# Mutations in an antibody Fv against human Cadherin-19

Target, a cadherin domain of human Cadherin-19: GWVWNQFFVPEEMNTTSHHIGQLRSDLDNGNNSFQYKLLGAGAGSTFIIDERTGDIYAIQKLDREERSLYILRAQVIDIATGRAVEPESEFVIKVSDINDNEPKF

Starting Fv, with heavy (HC) and light (LC) chains each numbered sequentially: VH: EVQLVESGGDLVKPGGSLKLSCAASGFTSEVPFSSWVRQTPDKRLEWVATIITIGNQKYYPDSVKGRFTISRDNAKNTLYLQMSSLKSEDSAMYYCARLQNGKGQQLHYWGQGTLVTVSA VL: DIVMTQSPSSLTVTAGEKVTMSCTSSQSFSADDEEDSEITWYQQKPGQPPKVLIYWASRRLSGVPDRFTGSGSGTDFTLTISSVQAEDLAVYYCQNLENYRYTFGGGTKLELK

All structures and effects below came from comparing computed models, and none was measured.

## HC G55L/Q100G

In the HC G55L/Q100G variant, the predicted interaction with the target was stronger than in the starting design. HC Gly55 in CDR-H2 had only grazed target Asp50, whereas leucine packed against target Ile48, Asp50 and Tyr57, plausibly covering a partly hydrophobic strand surface. In CDR-H3, HC position 100 stayed marginal to target Gln60, and HC Asn101 lost its contacts with target Gln60 and Lys61. Neither mutation was tested alone, and the pair became the current lead.

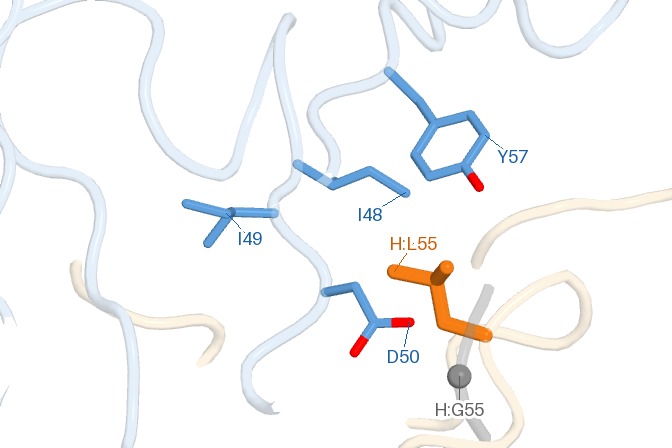
HC G55L, with the old side chain in gray, the new one in orange, and target Ile48, Ile49, Asp50 and Tyr57 in blue. Only one of the repeated predictions is pictured each time, with dashes for its possible hydrogen bonds; a bond that most other predictions lack is treated as absent in the text.

## HC G102Y

On evaluation, HC G102Y was predicted to bind more strongly than the current lead. The CDR-H3 glycine had scarcely reached target Gln60, while tyrosine lay against target Lys61, whose long aliphatic stem suits an aromatic ring. The backbones of HC Gly100 and Asn101 also gained hydrogen bonds to target Gln60 and Lys61, respectively, suggesting a better-seated loop. The mutation was kept.

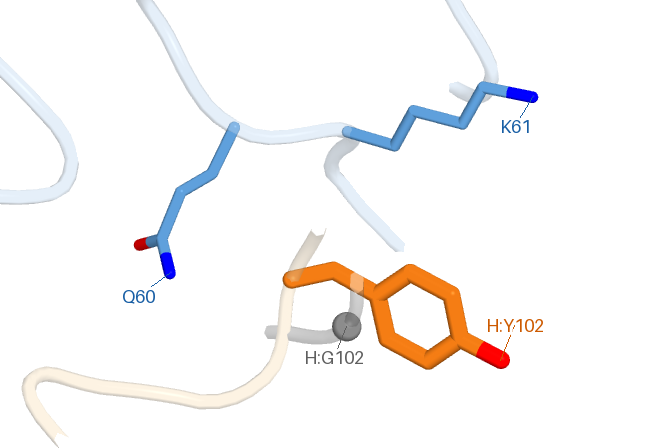
HC G102Y with target Gln60 and Lys61.

## HC G100D/G104M

The verdict on HC G100D/G104M was that predicted binding worsened. In CDR-H3, HC Asp100 lost the backbone hydrogen bond that glycine had made to target Gln60, while HC Met104 kept its own but added nothing. HC Tyr102 also came away from target Lys61, and new LC contacts did not compensate. The loop may have needed glycine at one or both sites. Neither mutation was kept.

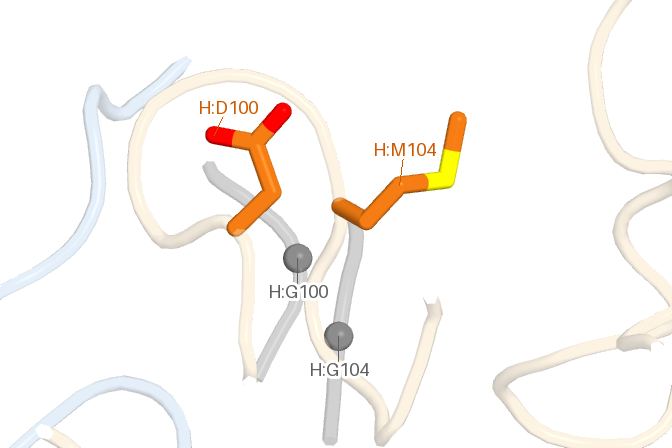
HC G100D/G104M, with the old binder laid onto the new pose and no target residue near enough to draw.

## HC I54A/L99F

The HC I54A/L99F variant engaged the target far less strongly in the model than the current lead did. Trimming HC Ile54 in CDR-H2 removed its packing against target Ile48 and Tyr57. In CDR-H3, HC Leu99 had rested on target Ser45 and Gln60, but phenylalanine found no stable contact, and the adjacent backbone bonds to target Gln60 and Lys61 disappeared. Lost hydrophobic cover and an ill-fitting ring could each have contributed. The pair was dropped.

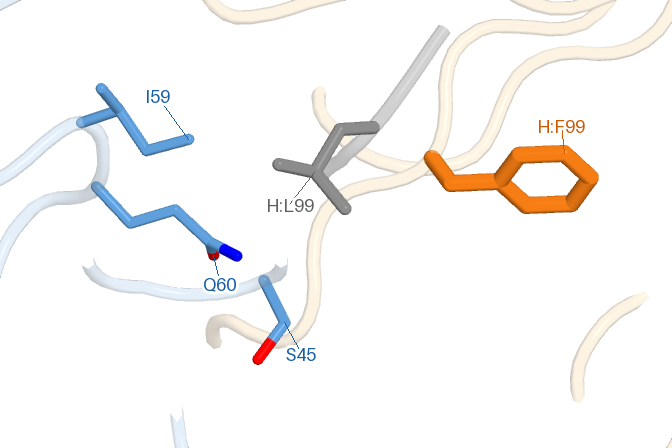
HC L99F with target Ser45, Ile59 and Gln60.

## HC Q57M / LC D36E

Predicted binding under HC Q57M / LC D36E was impaired. HC Gln57 in CDR-H2 had hydrogen-bonded to the backbone of target Ile49 and Glu51. Methionine touched the same residues but lacked the amide for those bonds. LC position 36 in CDR-L1 remained at the fringe of target Ala41 and Arg67, so the HC change was the likelier cause, though it was not isolated. The current lead stood.

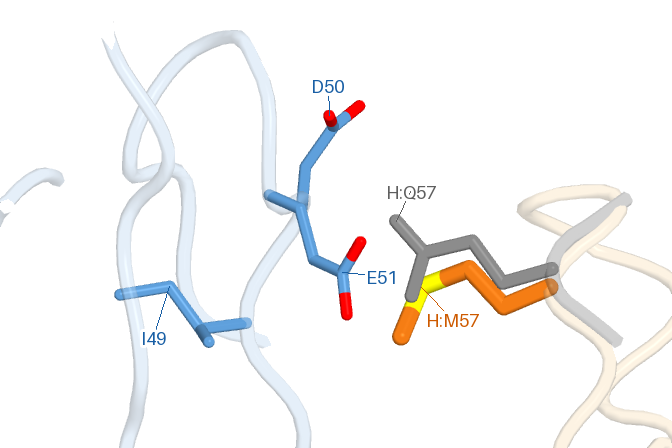
HC Q57M with target Ile49, Asp50 and Glu51.

## HC E30D / LC D33S/N99Q/Y100S

The HC E30D / LC D33S/N99Q/Y100S mutant looked like an improvement in predicted binding. In CDR-L3, LC Gln99 packed against target Lys37 and Leu39, where the shorter asparagine had only brushed the strand. LC Ser100 exchanged tyrosine's packing on target Gly44 and Ile48 for a hydrogen bond to the Gly44 backbone.

HC Asp30 in CDR-H1 lost a backbone bond to target Thr16, and LC Ser33 in CDR-L1 came just within reach of target Arg67. Elsewhere, HC Gln106 gained a hydrogen bond to target Ser45, and HC Lys103 gained packing on target Leu62. No single mutation could be credited, and all four were carried forward.

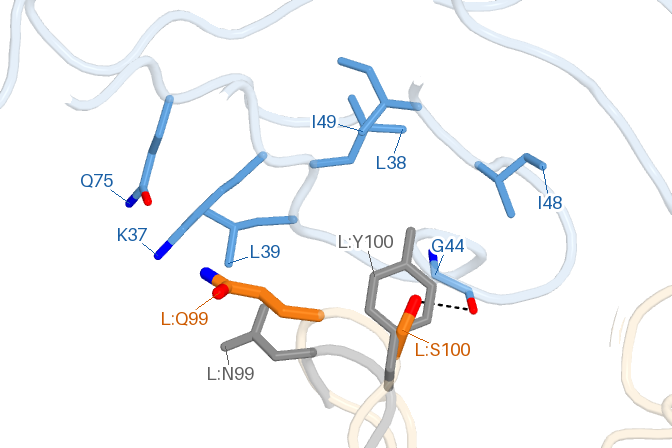
LC N99Q/Y100S with nearby target residues, including Lys37, Leu39, Gly44 and Ile48.

## LC E34P/R59G

In the LC E34P/R59G variant, the modelled interaction was about as strong as in the current lead. LC position 34 in CDR-L1 had no lasting contact before or after. Removing LC Arg59 from CDR-L2 cost a salt bridge to target Glu66, which appeared dispensable, perhaps because HC Lys103 also paired with that carboxylate. The mutations were not adopted.

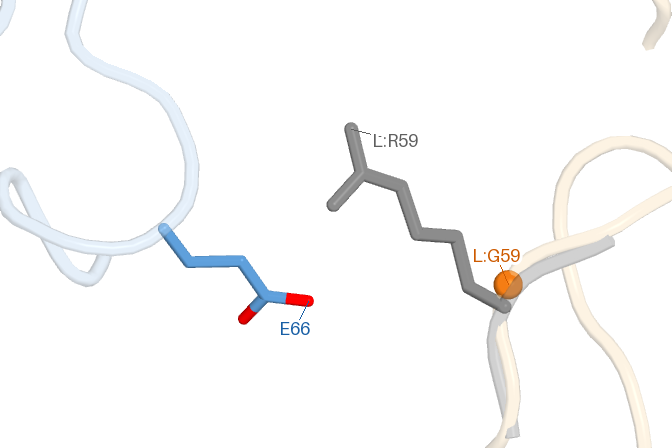
LC R59G with target Glu66.

## HC Y102V/Q105E / LC E35D/D36E

When evaluated, HC Y102V/Q105E / LC E35D/D36E was predicted to bind far more weakly than the current lead. In that lead, HC Tyr102 packed against target Glu12 and Lys61, hydrogen-bonded to Glu12, and held target Gln60 through its backbone. Valine merely skimmed Gln60, and HC Asn101 and Lys103 lost their backbone pairing with target Lys61.

LC Asp35 kept a backbone bond to target Arg67 but not the salt bridge, while HC position 105 and LC position 36 stayed peripheral. Disruption of CDR-H3 was a plausible cause, although the mutations were not separated. All were discarded.

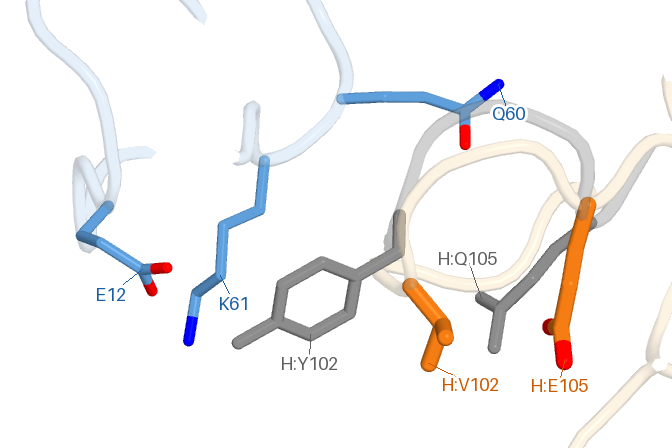
HC Y102V/Q105E with target Glu12, Gln60 and Lys61.

## LC E35W

The verdict on LC E35W was that predicted binding held roughly steady. LC Glu35 in CDR-L1 had made a salt bridge and a backbone hydrogen bond with target Arg67, whereas tryptophan found no regular partner. The bond from LC Ser100 to target Gly44 also went. These polar contacts apparently added little, possibly because water competed for them. The current lead was retained.

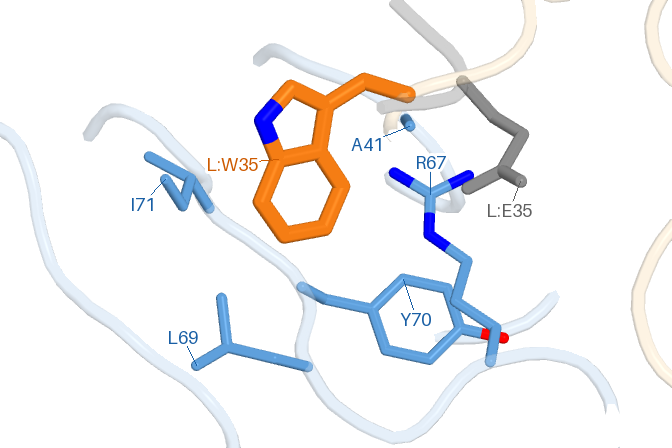
LC E35W with target Ala41, Arg67, Leu69, Tyr70 and Ile71.

## HC Y59Q

The HC Y59Q variant was computed to engage the target less strongly than the current lead did. HC Tyr59 in CDR-H2 had packed against target Glu51 and hydrogen-bonded to it. Glutamine did neither, and HC Gln57 lost its bond to the target Ile49 backbone. The rigid ring probably supplied reach and support that a flexible amide could not, and tyrosine stayed.

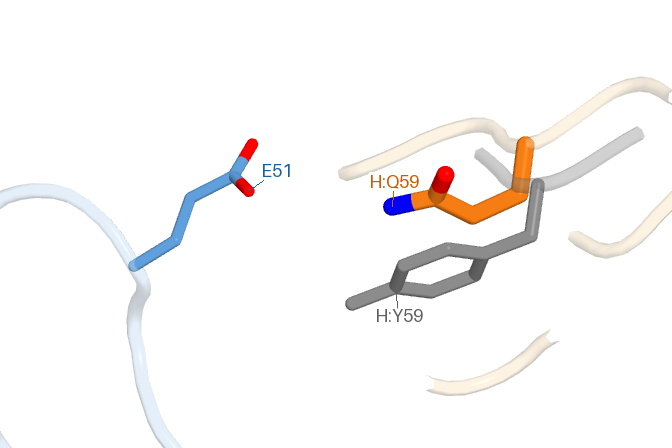
HC Y59Q with target Glu51.

## LC A31G/E35A

Predicted binding under LC A31G/E35A was essentially preserved. In CDR-L1, LC position 31 made no consistent contact as either residue. LC Ala35 gave up the salt bridge to target Arg67 but kept the backbone hydrogen bond, again suggesting that the charge mattered little. The pair was not carried forward.

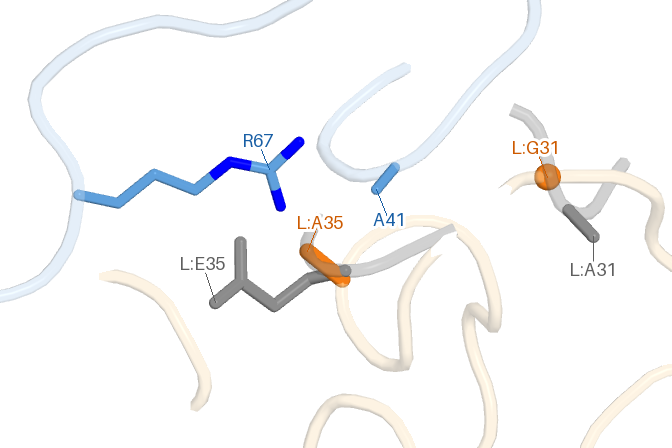
LC A31G/E35A with target Ala41 and Arg67.

## LC E35A

On its own, the LC E35A mutant looked like a wash in the predictions. This time the backbone bond to target Arg67 vanished along with the salt bridge. Together with the tryptophan variant, this implied that neither interaction was important. The current lead kept LC Glu35.

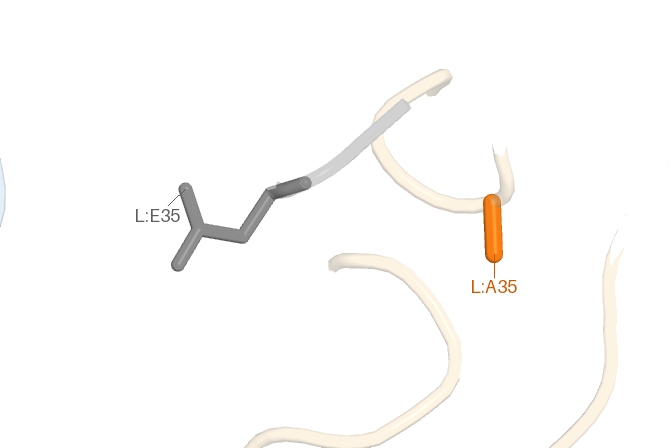
LC E35A, with the old binder superimposed on the new pose and no target residue close enough to show.

## HC G104L

In the HC G104L variant, the predicted interaction was weakened. HC Gly104 had lightly touched target Thr46 and Gln60, and leucine added no real packing. HC Tyr102 lost its backbone bond to target Gln60, while HC Lys103 left target Leu62 and switched its salt bridge from target Glu66 to Asp63. A bulky side chain seemed to reshape CDR-H3, a reading compatible with the earlier variant containing HC G104M. Glycine was retained.

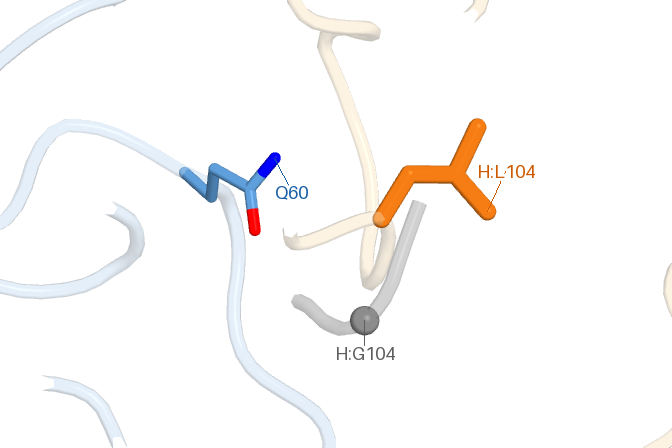
HC G104L with target Gln60.

## HC Y59F / LC E98F

Evaluation of HC Y59F / LC E98F gave weaker predicted binding than the current lead. Lacking the hydroxyl, HC Phe59 lost hold of target Glu51, as did HC Gln57. LC Phe98 in CDR-L3 packed against target Leu39, which glutamate had hardly reached, but HC Gln106 lost its bond to target Ser45. The result fitted a role for the tyrosine hydroxyl, without excluding a cost from the LC mutation. Neither was kept.

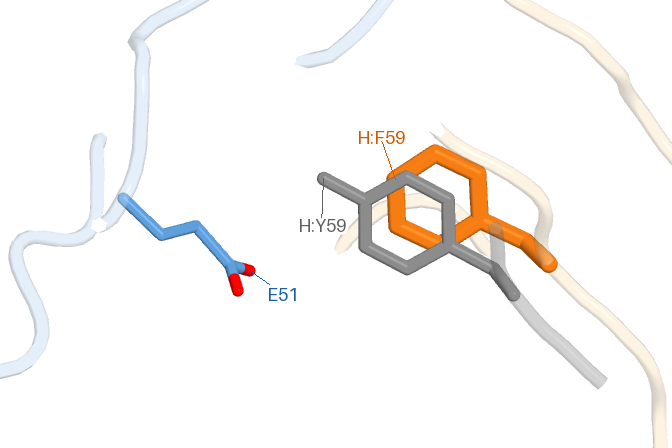
HC Y59F with target Glu51.

## HC L55S/N101D/Y102W / LC Y55S

The verdict on HC L55S/N101D/Y102W / LC Y55S was that predicted binding worsened greatly. HC Ser55 gave up leucine's packing on target Ile48, Asp50 and Tyr57. HC Asp101 lost the backbone pairing with target Lys61, and HC Trp102 did not reproduce tyrosine's contacts with target Glu12 and Lys61. In the framework, LC Ser55 lost the hydrogen bond to target Glu66. With several patches disturbed together, the cost could not be apportioned, and the variant was dropped.

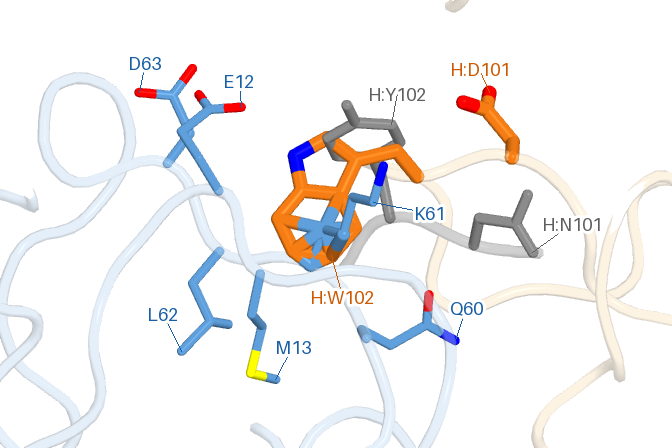
HC N101D/Y102W with nearby target residues, including Glu12, Gln60, Lys61 and Asp63.

## HC Q57S / LC S100Y

The HC Q57S / LC S100Y variant was predicted to engage the target less strongly than the current lead did. HC Ser57 seemed too short to reach the backbone of target Ile49 and Glu51, and HC Tyr59 also let go of Glu51. The restored LC Tyr100 traded serine's bond to target Gly44 for packing on Gly44 and Ile48 and a bond to the target Ile49 backbone. The outcome echoed the earlier replacement of HC Gln57, though again in a pair. Neither mutation was adopted.

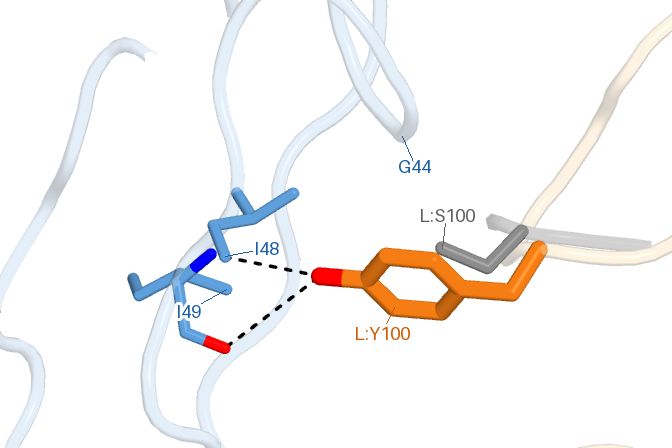
LC S100Y with target Gly44, Ile48 and Ile49.

## HC P32M/L55W

Predicted binding under HC P32M/L55W was severely impaired. In CDR-H1, HC Pro32 had rested on target Ile59, whereas methionine met target Thr16. HC Trp55 kept leucine's partners and added target Ile49, while HC Tyr59 lost its packing on target Glu51. These modest contact changes did not explain so large a decline. The pair was discarded.

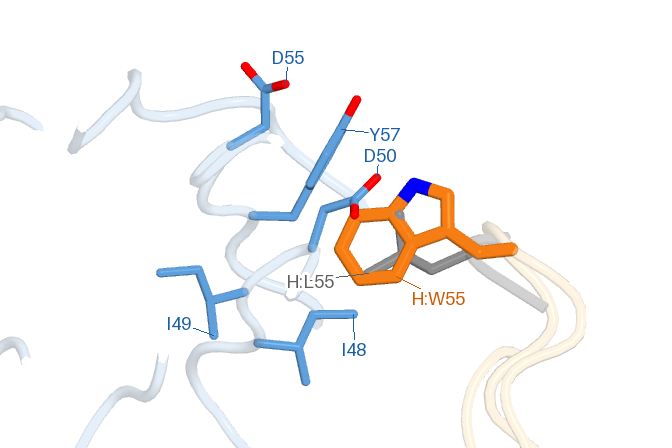
HC L55W with target Ile48, Ile49, Asp50, Asp55 and Tyr57.

## Final design and target preferences

The best design combined HC E30D/G55L/Q100G/G102Y with LC D33S/N99Q/Y100S. Its predicted binding was far better than that of the starting Fv, and its interface was modelled with confidence.

Final sequence: VH: EVQLVESGGDLVKPGGSLKLSCAASGFTSDVPFSSWVRQTPDKRLEWVATIITILNQKYYPDSVKGRFTISRDNAKNTLYLQMSSLKSEDSAMYYCARLGNYKGQQLHYWGQGTLVTVSA VL: DIVMTQSPSSLTVTAGEKVTMSCTSSQSFSADSEEDSEITWYQQKPGQPPKVLIYWASRRLSGVPDRFTGSGSGTDFTLTISSVQAEDLAVYYCQNLEQSRYTFGGGTKLELK

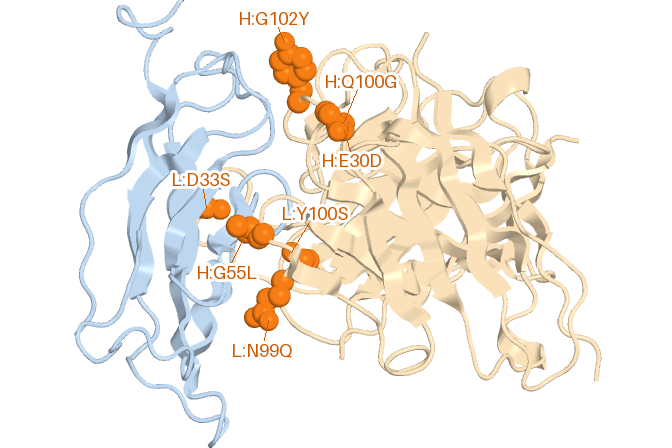
The whole final complex, with the target in pale blue, the binder in pale orange and side chains that differ from the start as orange spheres.

The predictions favored an interface carried mainly by CDR-H2 and CDR-H3. The target patch around Ile48 and Tyr57 suited aliphatic side chains, supplied by HC Ile52, Ile54 and Leu55, while HC Pro32 and Phe33 covered target Ile59. Target Ile49 and Glu51 suited long hydrogen-bonding partners, namely the amide of HC Gln57 and the phenol of HC Tyr59.

Along target Gln60 and Lys61, the models favored a loop lying close enough for backbone hydrogen bonds, with leucine at HC 99, glycine at HC 100 and 104, and tyrosine at HC 102. LC Gln99 and Ser100 were favored only as part of a group, and the salt bridges from LC Glu35 and Arg59 appeared optional.

The predictions argued most directly against adding bulk at HC 104 or replacing HC Tyr59. On the evidence of combined mutations, they also disfavored enlarging HC 99 or 100, shrinking HC 54, placing serine or tryptophan at HC 55, and exchanging HC Gln57 or Tyr102.